Student: Which surface of the phosphocarrier protein HPr does this minibinder cover? These are the sequences.

Target: MTARTVTLGSKSGLHARPAAMFVQKAKSFQSQISLSKNDKTVNGKSILSVISLGALKGDQVLLQTNGEDADAALENLAGLLEQDLG

Starting binder: SILMRKKRALNASIDMLEYLTGRFNFVKKNDHHSGGGIAMMAKLYEKMEFYIALIEKLMEQIDVLEQ

A model of the two together, with the target as the first chain:
Amino acid sequence: MTARTVTLGSKSGLHARPAAMFVQKAKSFQSQISLSKNDKTVNGKSILSVISLGALKGDQVLLQTNGEDADAALENLAGLLEQDLG
Amino acid sequence: SILMRKKRALNASIDMLEYLTGRFNFVKKNDHHSGGGIAMMAKLYEKMEFYIALIEKLMEQIDVLEQ
Repeated sequence: MTARTVTLGSKSGLHARPAAMFVQKAKSFQSQISLSKNDKTVNGKSILSVISLGALKGDQVLLQTNGEDADAALENLAGLLEQDLG
Repeated sequence: SILMRKKRALNASIDMLEYLTGRFNFVKKNDHHSGGGIAMMAKLYEKMEFYIALIEKLMEQIDVLEQ
């Protein structure tokens, strides 16, 4: 289990396109991926779950990865969340 | 090519999901108390689920083709 608090960079938040981009990358990793905000934890490999988190620009989101490639997943996905994906 | 057609379909499906999510959020913010607003949100949510399933299927098919 590795974890990092990430400040969301997407100007419009984790809406459909940035959520799909995140989930597409997350599915490339073997690890379990979770995103958490305000006591809500969602599956990072589910587009609907990620959108439902309601994360907006500047929100702090806890990214958790667990599995064989957890460190690589954490670094890659944290970077993706910090980018302005639109 | 089949790969390029699937990539175009994926992008179009993401665009549709973005539109539906925007519609859903607008109704939720502005009209969620009316019977019409509740019915519209349910309809939009059903369409969102359809496109999410399609997006996930297309992503799997593209991954297979790129191996």

Tutor: Two helices of the 67-residue binder cover a mostly helical face. The first lies against target His15, Ala16, Arg17 and Ala20; the second meets target Gln24, Lys27 and the hydrophobic Ile47 and Leu48. All structures and binding effects here come from computation, not experiment.

Student: With the start as the incumbent, our best design so far, what does I14K+E18L do?

Tutor: It is predicted to be very damaging. In the first helix, binder Ile14 rests against target Arg17 and Ala20, while binder Glu18 touches target His15 and Ala16 and hydrogen-bonds to the backbone of Ala16 and Arg17. The mutant cannot be placed reliably, and neither mutation can be blamed alone.

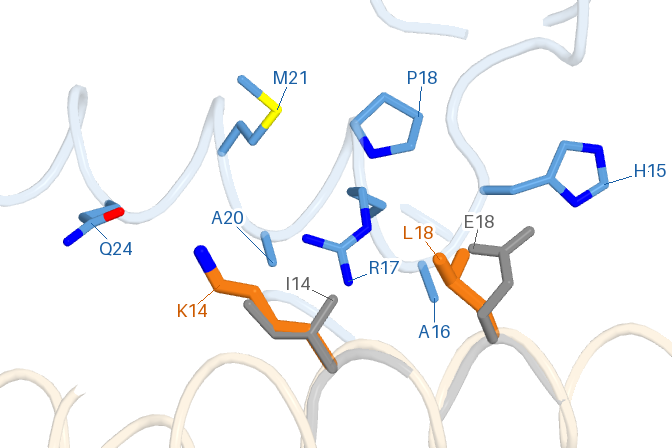
I14K+E18L is overlaid on the incumbent's pose near target His15, Ala16, Arg17 and Ala20, with old side chains gray, new ones orange and target residues blue. In every panel, a dashed line is a polar contact in that particular model; the text counts only contacts that most of the models share.

Student: What about N11S+Y45S?

Tutor: Predicted binding weakens sharply. Binder Asn11 hydrogen-bonds to target Arg17, and binder Tyr45 leans on target Leu48. Serines may be too short for these roles, but with no dependable bound structure, the cause stays open.

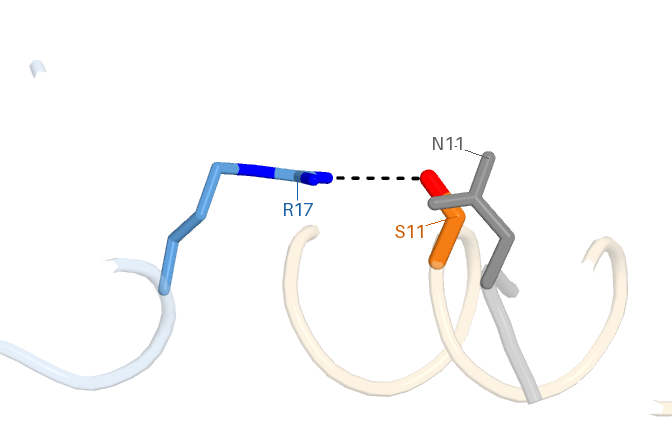
N11S is shown beside target Arg17.

Student: And M59E, in the second helix?

Tutor: It is predicted to be tolerated, without displacing the incumbent. Glutamate lies against target Gln24 as methionine does, although binder Ile14 loses touch with target Ala20, and binder Ile55 with target Ile47.

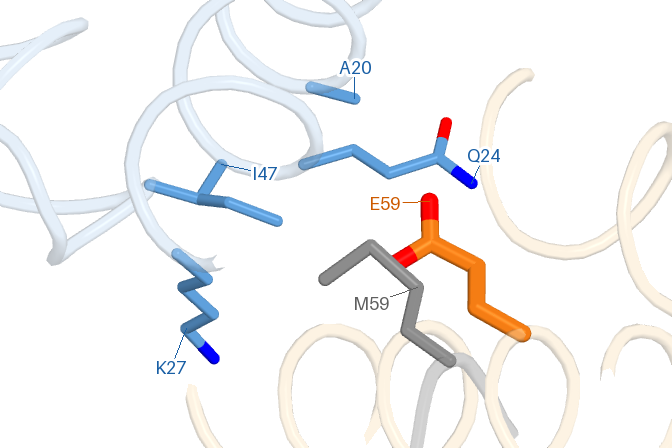
M59E appears with target Ala20, Gln24, Lys27 and Ile47.

Student: What happens with E56D+M59E?

Tutor: The modelled interface deteriorates badly, leaving no trustworthy placement. In the incumbent, binder Glu56 forms a salt bridge with target Lys27. Since M59E alone is tolerated, suspicion falls on E56D or the combination. Aspartate keeps the charge but may lack the reach.

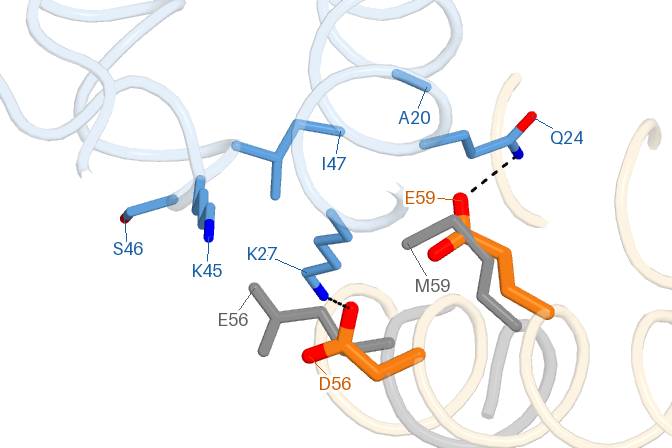
E56D+M59E is shown near target Gln24, Lys27 and Ile47.

Student: How does I52Y fare?

Tutor: It is predicted to impair binding severely. Binder Ile52 sits against target Ile47 and Leu48. The tyrosine design has no reliable fit, plausibly because the ring is too bulky for that space.

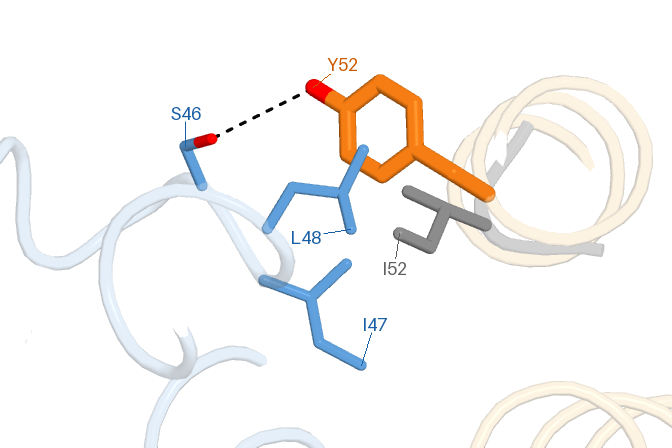
I52Y faces target Ser46, Ile47 and Leu48.

Student: And E18V?

Tutor: This is predicted to be highly damaging, and the binder's position becomes uncertain. Valine's side chain cannot accept the hydrogen bonds that glutamate takes from the backbone of target Ala16 and Arg17, which probably explains the loss.

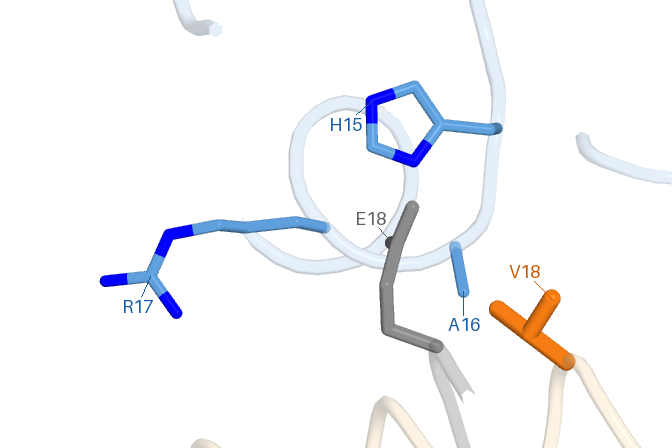
E18V is drawn with target His15, Ala16 and Arg17.

Student: What about E18Y+M59Y?

Tutor: Binding is predicted to weaken greatly. The binder gives up the carboxylate by target Ala16 and the methionine against target Gln24, and no credible complex emerges. E18V suggests that losing the carboxylate could suffice, but the two tyrosines are not tested separately.

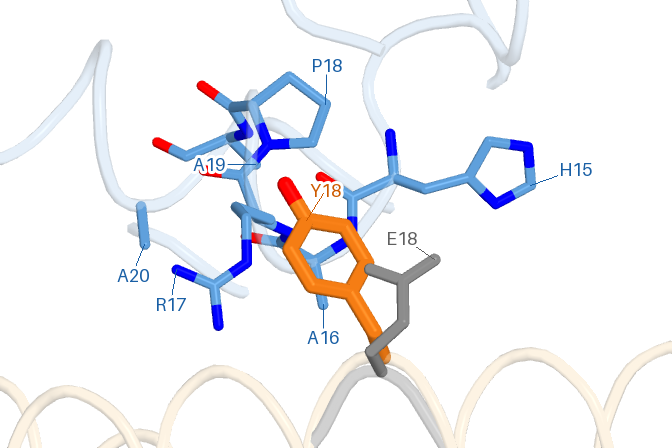
E18Y is overlaid on the incumbent's pose beside target His15, Ala16 and Arg17.

Student: And I14E+I55M?

Tutor: The modelled interface deteriorates. Binder Ile14 covers target Arg17 and Ala20, and binder Ile55 touches target Ile47; where their replacements sit is uncertain. Burying a charge at position 14 may be costly, though methionine could contribute too.

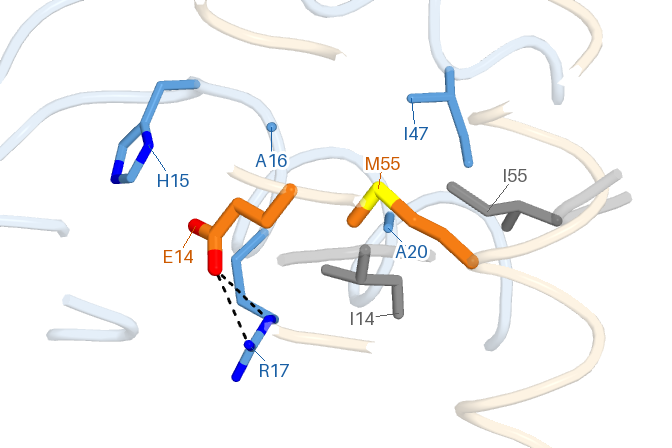
I14E+I55M appears with target Arg17, Ala20 and Ile47.

Student: What does I14L+E18D do?

Tutor: It is predicted to strengthen binding greatly, and this design becomes the incumbent. Binder Leu14 lies against target Ala16 and Arg17, leaving Ala20. Binder Asp18 keeps the backbone hydrogen bond to target Ala16, drops that to Arg17 and gains a hydrogen bond to His15.

Elsewhere, binder Leu17, Glu56 and Met59 gain contact with target Ile51, Ile47 and Ala20, respectively. Binder Asp15 loses its salt bridge to target Arg17, and binder Ile55 leaves target Ile47. The helices may settle more snugly, but neither mutation earns the credit alone.

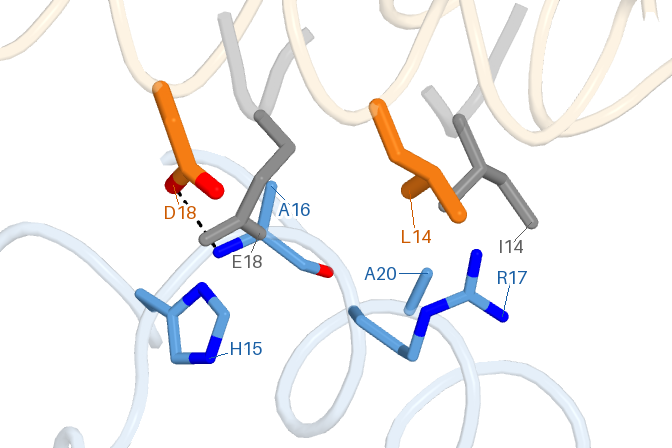
I14L+E18D is shown against target His15, Ala16, Arg17 and Ala20.

Student: On that background, what about Y45T+D63H?

Tutor: Predicted binding is about level, so the incumbent stays. Binder Tyr45 touches target Leu48 and binder Asp63 hydrogen-bonds to target Gln24, whereas neither replacement holds a lasting contact. Those interactions may be dispensable, or offset by binder Thr21 now reaching target Ile51.

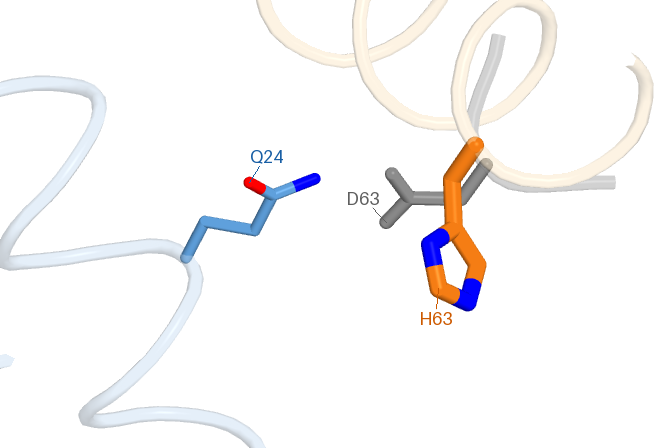
D63H is drawn beside target Gln24.

Student: And I52A?

Tutor: It is predicted to be advantageous, and joins I14L+E18D in the incumbent. Alanine still touches target Ile47 and Leu48, while binder Leu17 and Glu49 gain contact with target Leu48, and binder Thr21 with target Ile51. A smaller side chain seems to let its neighbours approach, consistent with the loss for bulky tyrosine.

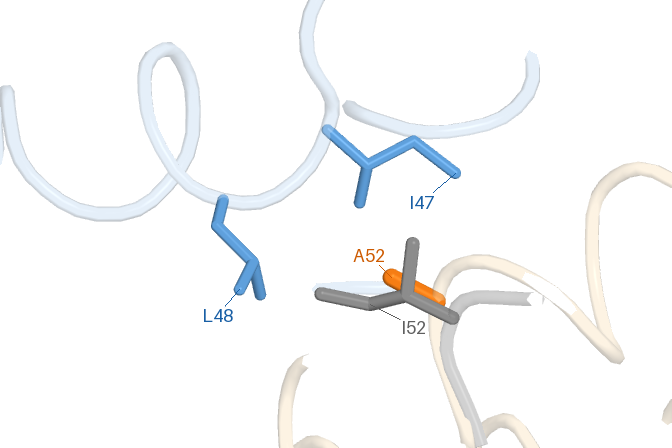
I52A faces target Ile47 and Leu48.

Student: How does Y45M compare?

Tutor: It is predicted to be tolerated, but is not carried forward. Methionine only grazes target Leu48, where tyrosine rests against it, and binder Ile55 regains target Ile47. Again the ring looks nonessential.

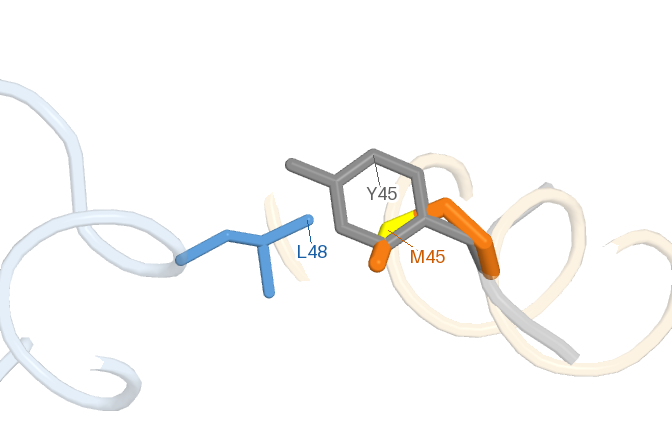
Y45M appears next to target Leu48.

Student: What about N11Y+L14K?

Tutor: The modelled interface deteriorates steeply. Binder Tyr11 merely brushes target Arg17, without asparagine's hydrogen bond, and binder Lys14 keeps target Arg17 but loses Ala16. Binder Leu17, Ala52 and Met59 also part from target Leu48, Ile47 and Met21, respectively. Lysine's positive charge beside an arginine is a plausible cause, though it is not isolated.

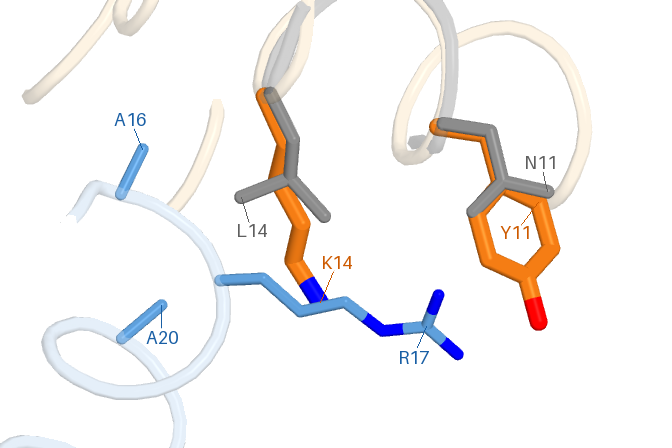
N11Y+L14K is shown with target Ala16, Arg17 and Ala20.

Student: And L14Y?

Tutor: Predicted binding hardly changes, and leucine stays. Tyrosine covers the same target Ala16 and Arg17, although binder Asn11 loses its hydrogen bond to that arginine. There appears to be room for a larger uncharged side chain.

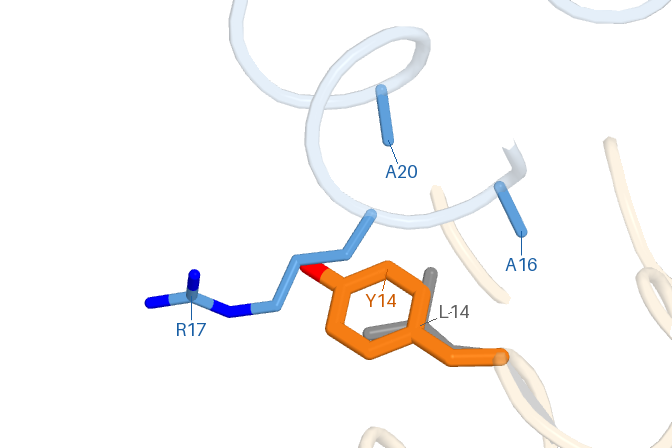
L14Y is drawn near target Ala16, Arg17 and Ala20.

Student: What does E56F do?

Tutor: It is predicted to be tolerated, leaving the incumbent in place. The salt bridge to target Lys27 goes, but phenylalanine keeps target Ile47 and adds Ala20, Val23 and Gln24. Binder Glu49 loses target Leu48, and binder Ala52 loses target Ile47. Broader packing may compensate for the missing charge pair.

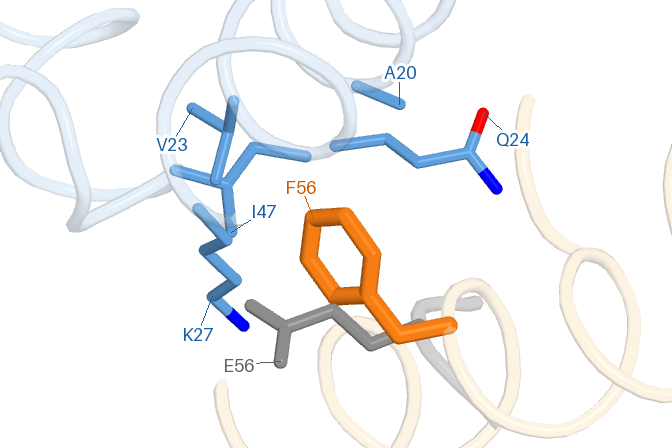
E56F appears among target Ala20, Val23, Gln24, Lys27 and Ile47.

Student: And N11D?

Tutor: The predicted effect is neutral, so asparagine remains. Its hydrogen bond to target Arg17 becomes a salt bridge, whose attraction may be offset by the cost of shedding water.

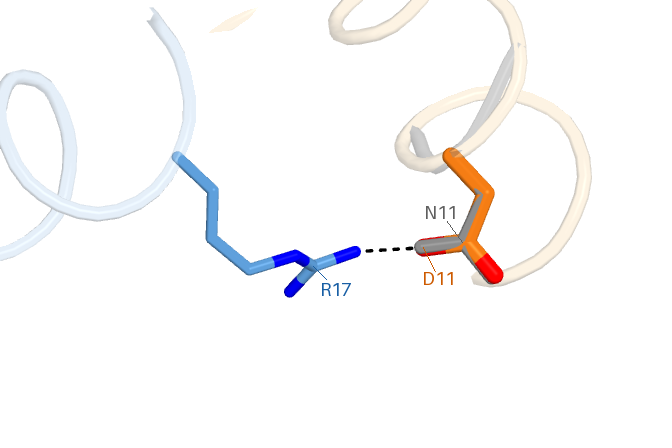
N11D is shown beside target Arg17.

Student: Which design is best overall?

Tutor: The one carrying I14L+E18D+I52A, which is predicted to bind far better than the start.

Its sequence: SILMRKKRALNASLDMLDYLTGRFNFVKKNDHHSGGGIAMMAKLYEKMEFYAALIEKLMEQIDVLEQ

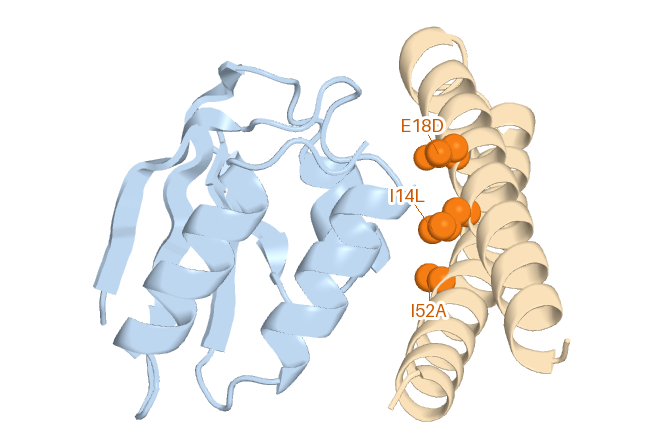
The final complex shows the target in pale blue and the binder in pale orange, with side chains that differ from the start as orange spheres.

Student: So what does this target want from a binder?

Tutor: On the first helix, the predictions favor a carboxylate at binder position 18, facing target His15 and the Ala16 backbone, best as aspartate paired with leucine or tyrosine at 14. Asparagine or aspartate at binder position 11 suits target Arg17.

On the second, they favor a small residue at binder position 52 against target Ile47 and Leu48, with binder Leu17, Thr21 and Met48 helping to cover the patch around target Leu48 and Ile51. Binder position 56 accepts glutamate or phenylalanine, while 45, 59 and 63 tolerate some change.

They disfavor losing the carboxylate at 18 and adding bulk at 52. Charge at 14 and aspartate at 56 also look risky, though that evidence comes only from paired mutations.